# Shaping a minibinder against a DUF4253 protein

The target is a DUF4253 domain-containing protein from Cyanophyceae.

Target sequence: MNYDEAILKIRELGTNGCNYDVSTDDVLAKLDEWSLKIKFEVLEVTQDSVTIHFQTLPKDTAKFAEEIYQFCPDTVDQHFGCFDEMIESFTEADEDIPEDVYQLIEGVDFSDENYGLILLERALKIDGHVQLWWD

Starting binder: MRRLRFLAIVAGILKKRRLPRNIRRVVEEIEELLARREEAPSEAFIEEAEELLEEIIRWLRGGR

The predicted pose of the binder on its target:
């Protein structure tokens, strides 16, 4: 959906991350801030999530991933930072990881405490997608 | 097929976690699919499994 449609849906639904003290106005302000420097498309809006396709990225993608994590901690804490558990389960079952998932995790050191941020940055660089979900 | 095992493993992991509502619904659909699995699954059953797999992979990669 285009930017104006996304803003209307966010206002209509009151999309927020109140458990993280992120108000609907904070969500709108963040999207407005990004729109000045980054091209993106909003793919979906719910009461507690915004799914984004970034068509361009800032030069410093590691810094951008950190900014996303700070704004929406669950991008790492409830998603990319949970991949070690998933990989362990496939290993225990002696099952191959699908190629599309392997493309994201290839070469990642899961003992690195920052691996979730590394994966978030990779997802941004490979696909440009992130779901901002506040649990 | 091997894709059904992938779905079973992922559903087993994800059902224990807090998830976005749309993804929790997908996990529930996977569990319902697996509960109806037959020895010789129909083409429609396989297509349903493929759609659920694609949705989970898209979410894992940060998109929807």
């Amino acid at each position: 959906m285009n930017y104006d449609e996304a803003i209307l849906k966010i206002r209509e639904l009151g999309t927020n991350g109140c458990n993280y003290d992120v108000s609907t106005d904070d969500v709108l302000a963040k999207l407005d801030e990004w729109s000045l420097k980054i091209k993106f498309e909003v793919l979906e809006v719910t009461q507690d999530s915004v799914t984004i396709h970034f068509q361009t990225l800032p030069k410093d993608t590691a810094k951008f991933a950190e900014e996303i994590y700070q704004f929406c901690p669950d991008t790492v804490d409830q998603h990319f930072g949970c991949f070690d558990e998933m990989i362990e389960s496939f290993t225990e079952a002696d099952e191959d990881i699908p190629e599309d998932v392997y493309q994201l995790i290839e070469g990642v050191d899961f003992s690195d405490e920052n691996y979730g941020l590394i994966l978030l940055e990779r997802a941004l660089k490979i696909d440009g997608h992130v779901q901002l979900w506040w649990d | 097929m091997r894709r059904l095992r992938f779905l079973a493993i992922v559903a087993g992991i994800l059902k224990k976690r807090r998830l976005p509502r749309n993804i929790r619904r997908v996990v529930e659909e996977i569990e319902e699919l697996l509960a109806r699995r037959e020895e010789a699954p129909s083409e429609a059953f396989i297509e349903e499994a493929e759609e659920l797999l694609e949705e989970i992979i898209r979410w894992l990669r940060g998109g929807r």

Every structure and every effect on binding described here is a computer prediction, not a measurement.

## 1. What does N22H + I57L do to the starting design?

The calculation strongly disfavors it. Originally, binder N22 in helix 2 only grazes target E44 and Q131, while I57 in helix 3 rests against target D100. The mutant cannot be placed reliably on the target, so either substitution could be responsible.

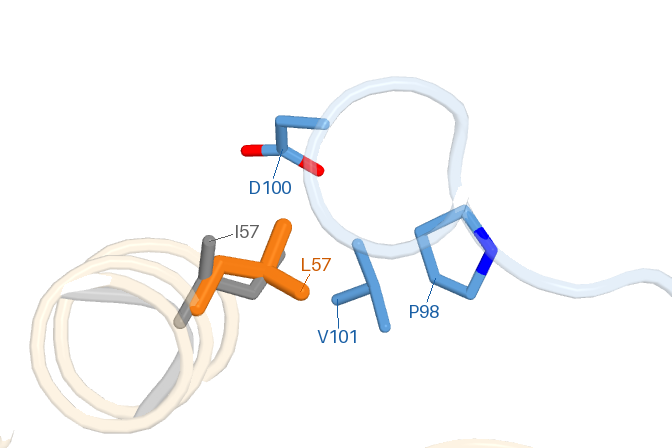
Binder I57L near target P98, D100 and V101, with the old side chain gray, the new one orange and target residues blue. Dashes in these pictures mark polar contacts in a single prediction; the text follows the consensus of the predictions, so the two can differ.

## 2. How does R5H + L60F fare?

This pair is also strongly disfavored, and its placement is uncertain. In helix 1, binder R5 forms a salt bridge with target E95 and a hydrogen bond to the A93 backbone. In helix 3, binder L60 nestles against target F83 and M86. Histidine is shorter than arginine and mostly uncharged, and phenylalanine is bulkier than leucine, so either could disturb the fit.

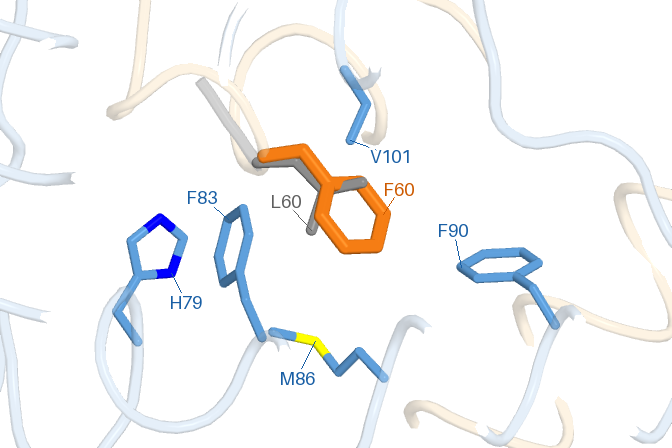
L60F beside target H79, F83, M86, F90 and V101.

## 3. What happens with P20M?

The mutant is disfavored by the calculation. Binder P20 sits in a loop, against target Q131 and W133, and with methionine no dependable pose emerges. Proline restricts the backbone and offers a compact ring to the tryptophan, so the loop may need its stiffness, its shape or both.

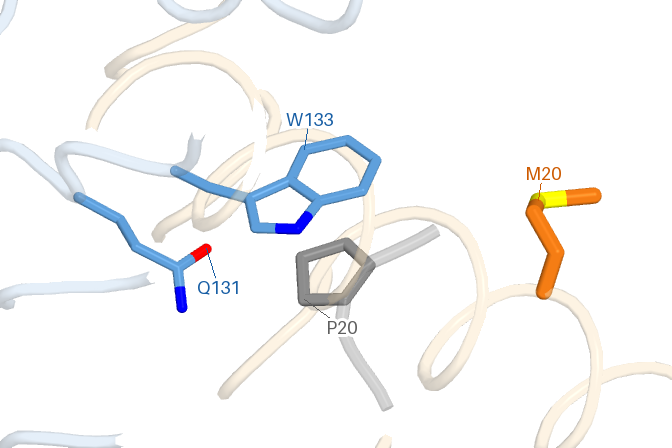
P20M overlaid on the earlier design's pose, beside target Q131 and W133.

## 4. What about R3I + I13V in helix 1?

The calculation favors this mutant, which becomes the current lead. Binder position 3 makes no lasting contact in either form. At position 13, isoleucine touches target M86 and S89, whereas the smaller valine touches E85 and M86. Binder F6 also gains target E95, and I57 gains P98. The helix may settle better, but the credit cannot be divided between the substitutions.

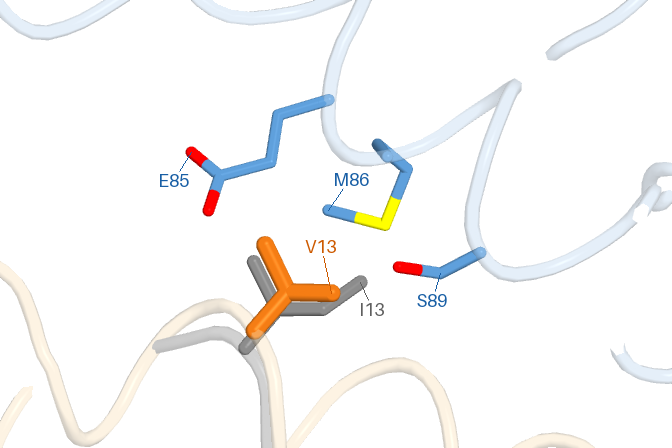
I13V beside target E85, M86 and S89.

## 5. Does R2K make a difference?

The calculation is essentially indifferent, and the current lead stays. In that lead, binder R2, at the start of helix 1, only brushes target E95 and D96. Lysine keeps the positive charge and forms a salt bridge with D96, yet that brings no clear predicted advantage.

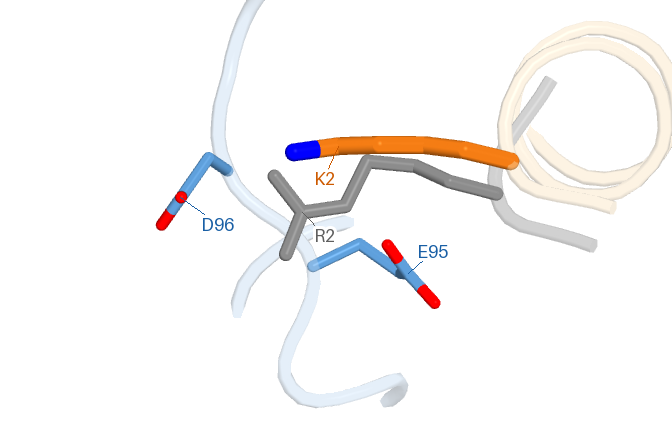
R2K beside target E95 and D96.

## 6. Where does R18I + R61Y take the design?

It is disfavored by the calculation. In the binder loop, I18 touches target W133 and D135 but cannot keep arginine's salt bridge to D135. In helix 3, Y61 retains the hydrogen bond to the target's D100 backbone and reaches L104 and I126, giving up arginine's hydrogen bond to Q103 and salt bridge to D127. The new nonpolar contacts apparently do not repay the combined losses.

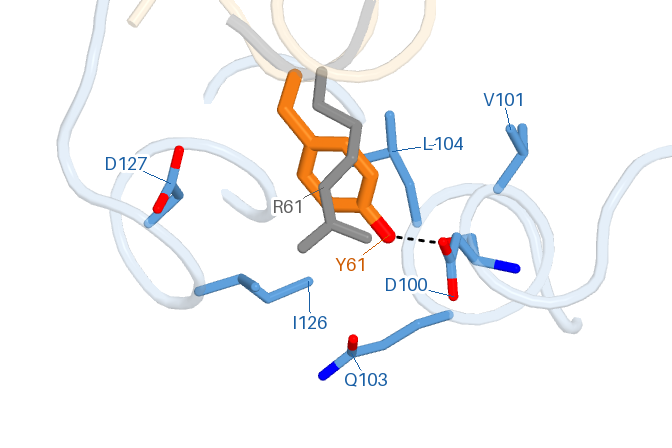
R61Y among target D100, V101, Q103, L104, I126 and D127.

## 7. How is P20E judged?

The calculation comes down heavily against it, and the binder has no trustworthy placement. Glutamate puts a flexible, charged side chain where proline meets target Q131 and W133. Since methionine is disfavored too, the loss of proline itself is the likely common cause.

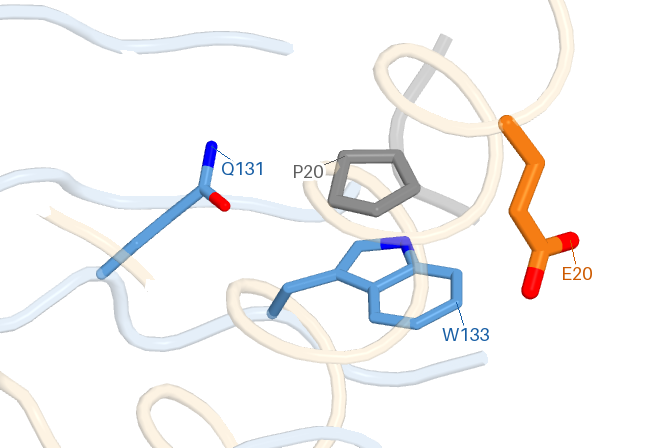
P20E overlaid on the earlier design's pose, near target Q131 and W133.

## 8. What follows from R18L?

This single substitution is strongly disfavored. Binder R18 pairs with target D135, whereas leucine holds no persistent contact at all. Binder F6, back in helix 1, also loses target P98. The charge pair probably helps hold the loop down and steady the wider interface.

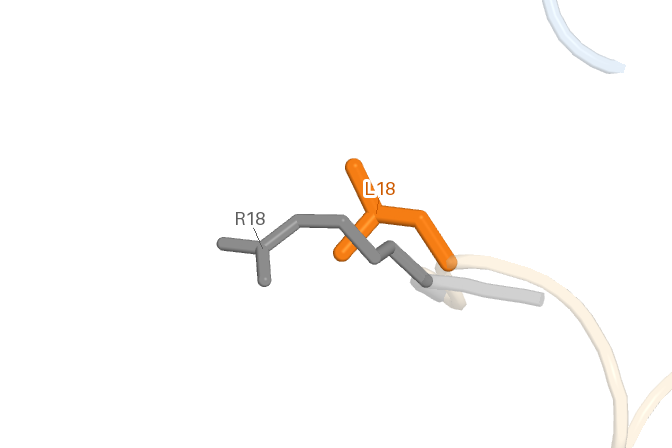
R18L with the old binder overlaid on the new pose, and no target residue near enough to draw.

## 9. What does L53Y bring to helix 3?

The mutant is favored by the calculation and becomes the current lead. Binder L53 has no regular partner on the target, but the longer tyrosine reaches target P98. Aromatic rings sit well against proline, which plausibly explains the gain. Binder R17 also picks up a hydrogen bond to the target's Q78 backbone, although I57 loses P98 and V101, and F6 loses E95.

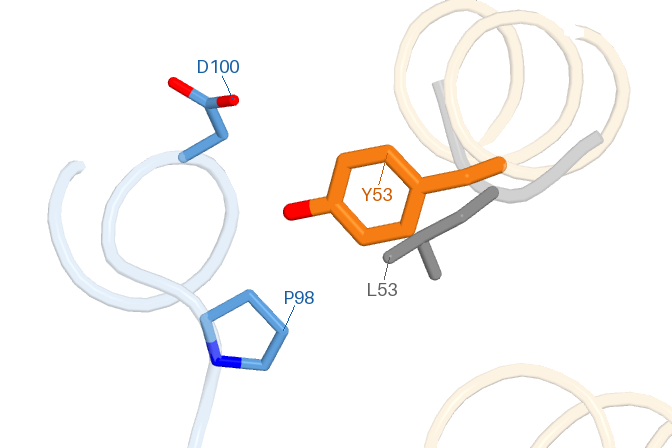
L53Y beside target P98 and D100.

## 10. What is the verdict on R18K + A44E?

The calculation disfavors the pair. Binder K18 touches target Q78, W133 and D135, but a hydrogen bond to the D135 backbone replaces the salt bridge. Binder R17 also loses its bond to Q78. Position 44, in the binder's helix 3, stays clear of the target. Positive charge alone may not reproduce arginine's geometry, though A44E could contribute indirectly.

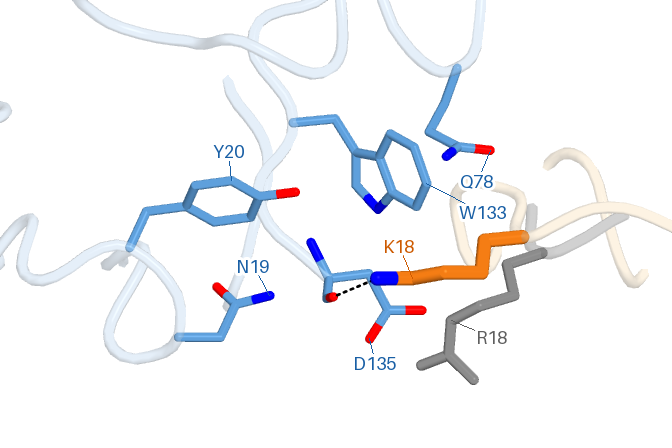
R18K among target N19, Y20, Q78, W133 and D135.

## 11. What becomes of V10L + P20V?

It is strongly disfavored, with no convincing pose. In the current lead, binder V10 in helix 1 lies against target F90, where leucine might be too large. But the mutant also removes P20, which has already proved sensitive, so leucine cannot be judged separately.

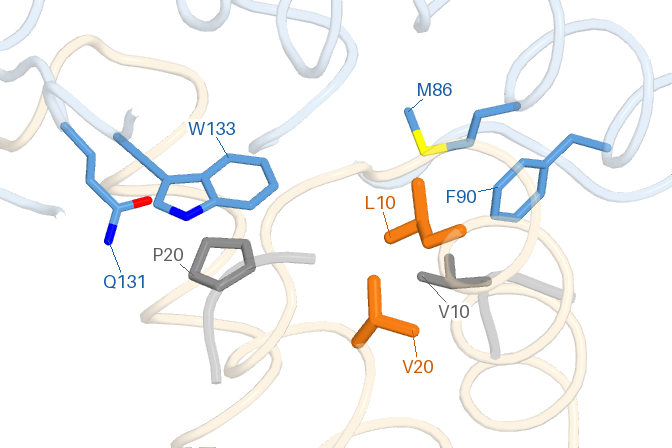
V10L + P20V overlaid on the earlier design's pose, with target M86, F90, Q131 and W133.

## 12. And V10I + P20E?

Again the calculation strongly disfavors the mutant and cannot settle its position. Isoleucine adds just one carbon to the side chain facing target F90. P20E alone was strongly disfavored in an earlier lead, so this result says little about position 10.

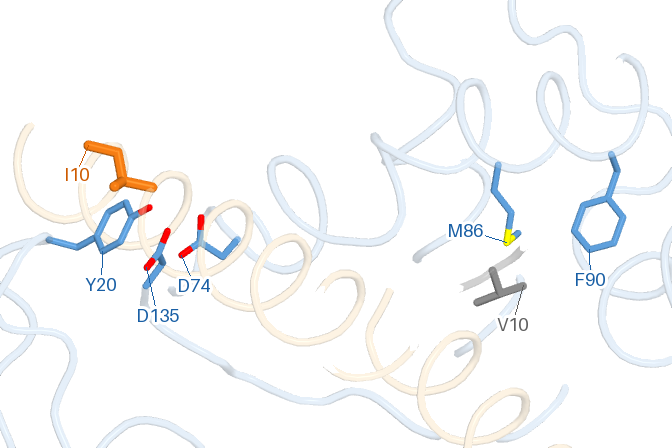
V10I overlaid on the earlier design's pose, with target residues including M86 and F90.

## 13. How does helix 1 take R2W + I9M?

The pair is heavily disfavored. Binder R2 forms a salt bridge with target D96 in the current lead, and tryptophan makes no stable contact. Binder I9 fits among target S89, F90, A93 and E95, and methionine keeps all but A93. Binder R17 trades its Q78 hydrogen bond for a salt bridge with target E85. These modest shifts do not readily explain so large a drop.

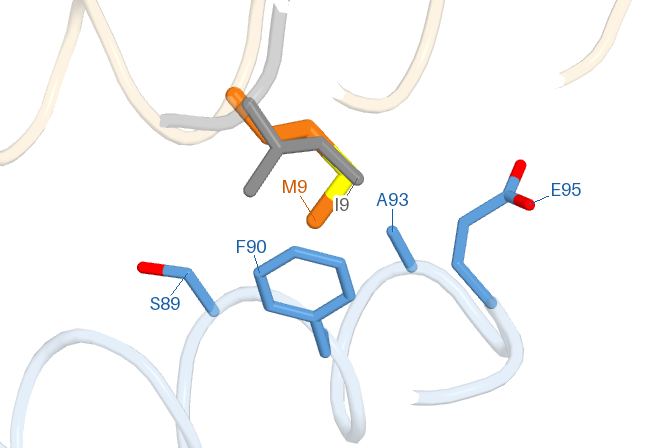
I9M among target S89, F90, A93 and E95.

## 14. What comes of I9Y + R17Q?

The calculation disfavors it. In the binder loop, Q17 preserves arginine's bond to the target's Q78 backbone and its contact with C82. Y9, however, leaves target F90 and E95 and lies against S89, E92 and A93. Binder R5 loses its salt bridge to E95, and F6 loses P98. The bulky ring may displace helix 1, though R17Q's share is unknown.

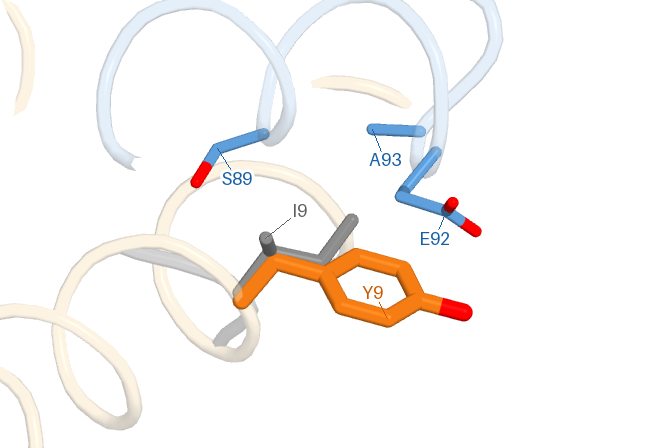
I9Y beside target S89, E92 and A93, with the old binder overlaid on the new pose.

## 15. What is the effect of E54R + R61W in helix 3?

The calculation favors this mutant, making it the current lead. Binder position 54 has no sustained target contact before or after. W61 keeps the hydrogen bond to the target's D100 backbone and spreads across Q103, L104, A123, I126 and D127. Arginine's salt bridge to D127 goes, but binder R64 now supplies one, and Y53 gains a hydrogen bond to D100.

Tryptophan's broad ring probably suits this partly nonpolar patch. Tyrosine covered less of it, but came with R18I, so the comparison is imperfect. E54R may also help by making the binder more positive toward an acidic target.

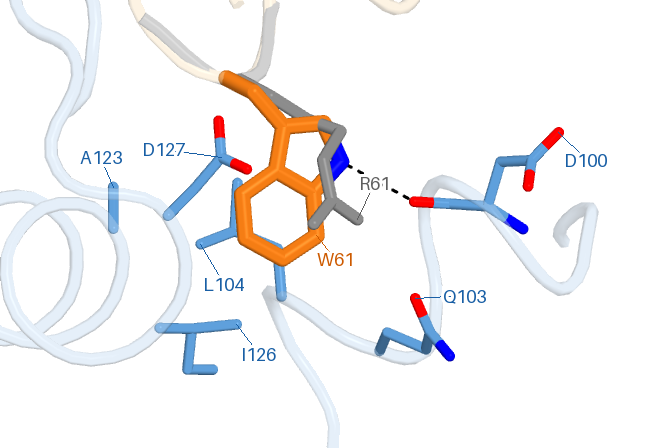
R61W among target D100, Q103, L104, A123, I126 and D127.

## 16. How does the loop respond to R18I + L19D?

The mutant is strongly disfavored by the calculation, which finds no reliable arrangement. Binder R18 can no longer pair with target D135, and L19, which only skims target W133, becomes acidic. Removing a positive charge and adding a negative one near D135 plausibly repels the loop.

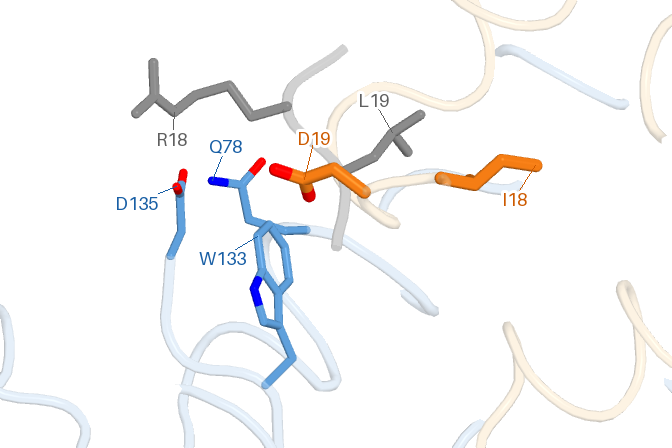
R18I + L19D overlaid on the earlier design's pose, near target Q78, W133 and D135.

## 17. What does the calculation make of I9F + N22F?

It strongly disfavors the pair and leaves the pose unresolved. One ring replaces binder I9 beside target F90 and A93, and the other replaces N22 at the fringe near target E44 and Q131. Crowding at position 9 would agree with the tyrosine result, but the earlier mutant that changed N22 also lost its pose.

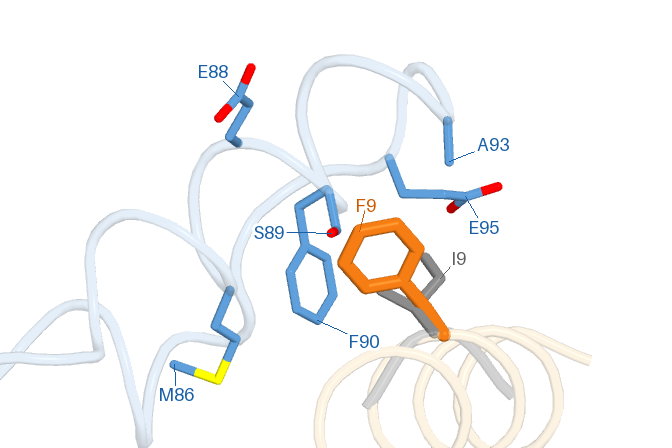
I9F overlaid on the earlier design's pose, with target residues including S89, F90, A93 and E95.

## 18. Where does R17P + L19E stand?

It is strongly disfavored, and no credible pose results. Proline cannot offer binder R17's side-chain hydrogen bond to the target's Q78 backbone, and it may bend the loop. Glutamate, like aspartate before it, brings negative charge to position 19. Either could be at fault.

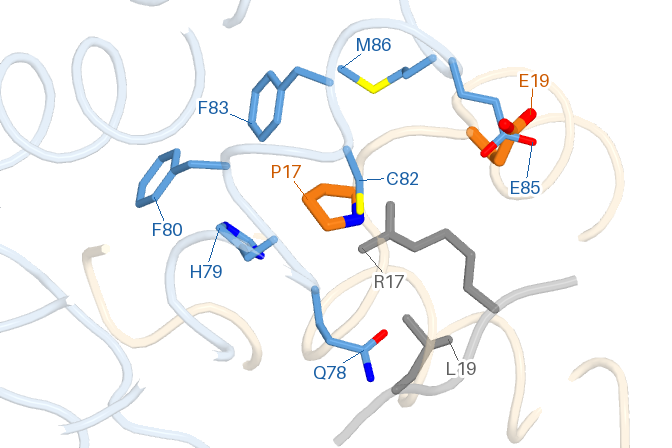
R17P + L19E overlaid on the earlier design's pose, with target residues including Q78, H79, C82 and E85.

## 19. What changes with R2H + I9L?

The calculation rates it about level with the current lead, which is kept. Binder H2 loses the salt bridge to target D96, suggesting that this bond is dispensable. L9 drops target S89 but holds F90, A93 and E95, so a branched aliphatic side chain of the same size appears acceptable.

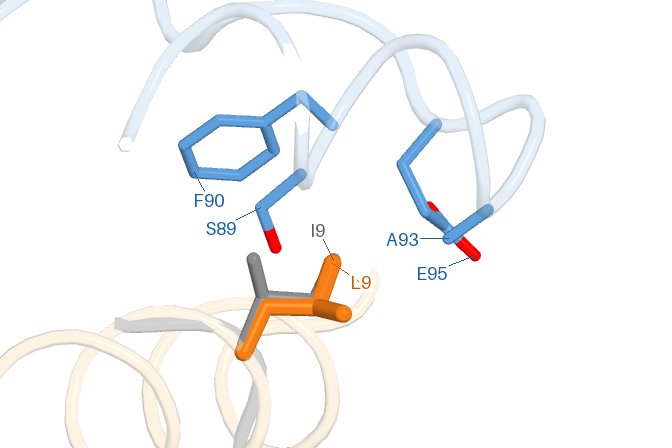
I9L among target S89, F90, A93 and E95.

## What does this target want from a binder?

The best design carries R3I + I13V + L53Y + E54R + R61W. It is strongly favored over the start, and its interface is predicted with confidence.

Final binder: MRILRFLAIVAGVLKKRRLPRNIRRVVEEIEELLARREEAPSEAFIEEAEELYREIIRWLWGGR

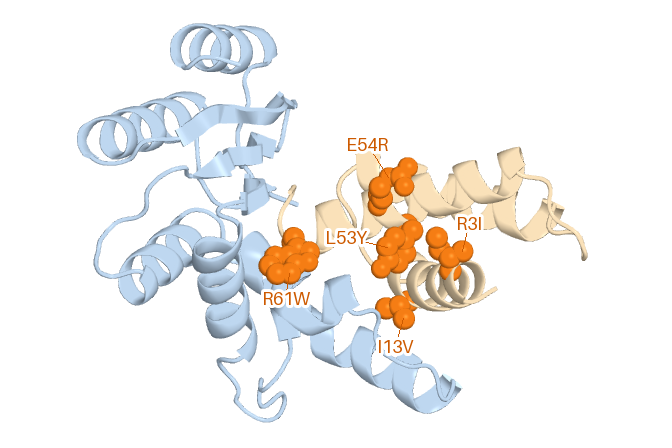
The final complex, with the target pale blue, the binder pale orange and the changed side chains as orange spheres.

In helix 1, the predictions favor a nonpolar face, with F6, I9, V10 and V13 covering the target surface around M86, F90 and P98. Position 9 accepts isoleucine or leucine, while mutants with aromatics or methionine there fare worse. Binder R5 pairs with target E95, and position 2 is more forgiving.

In the loop, the predictions favor arginine at 18 for target D135 and proline at 20 for W133, the clearest requirements from single substitutions. Position 17 offers a hydrogen bond to the target's Q78 backbone.

In and after helix 3, they favor tyrosine at 53 against target P98 and, with R54 alongside, tryptophan at 61 over L104, A123 and I126. Binder L60 meets target F83 and M86, and R64 pairs with D127. The backbones of binder W59 and L60 bond to target H79, and that of G62 to V130 and Q131.

Above all, the predictions argue against replacing R18 or P20. On the weaker evidence of paired substitutions, they also warn against bulky rings at 9 and acidic residues at 19.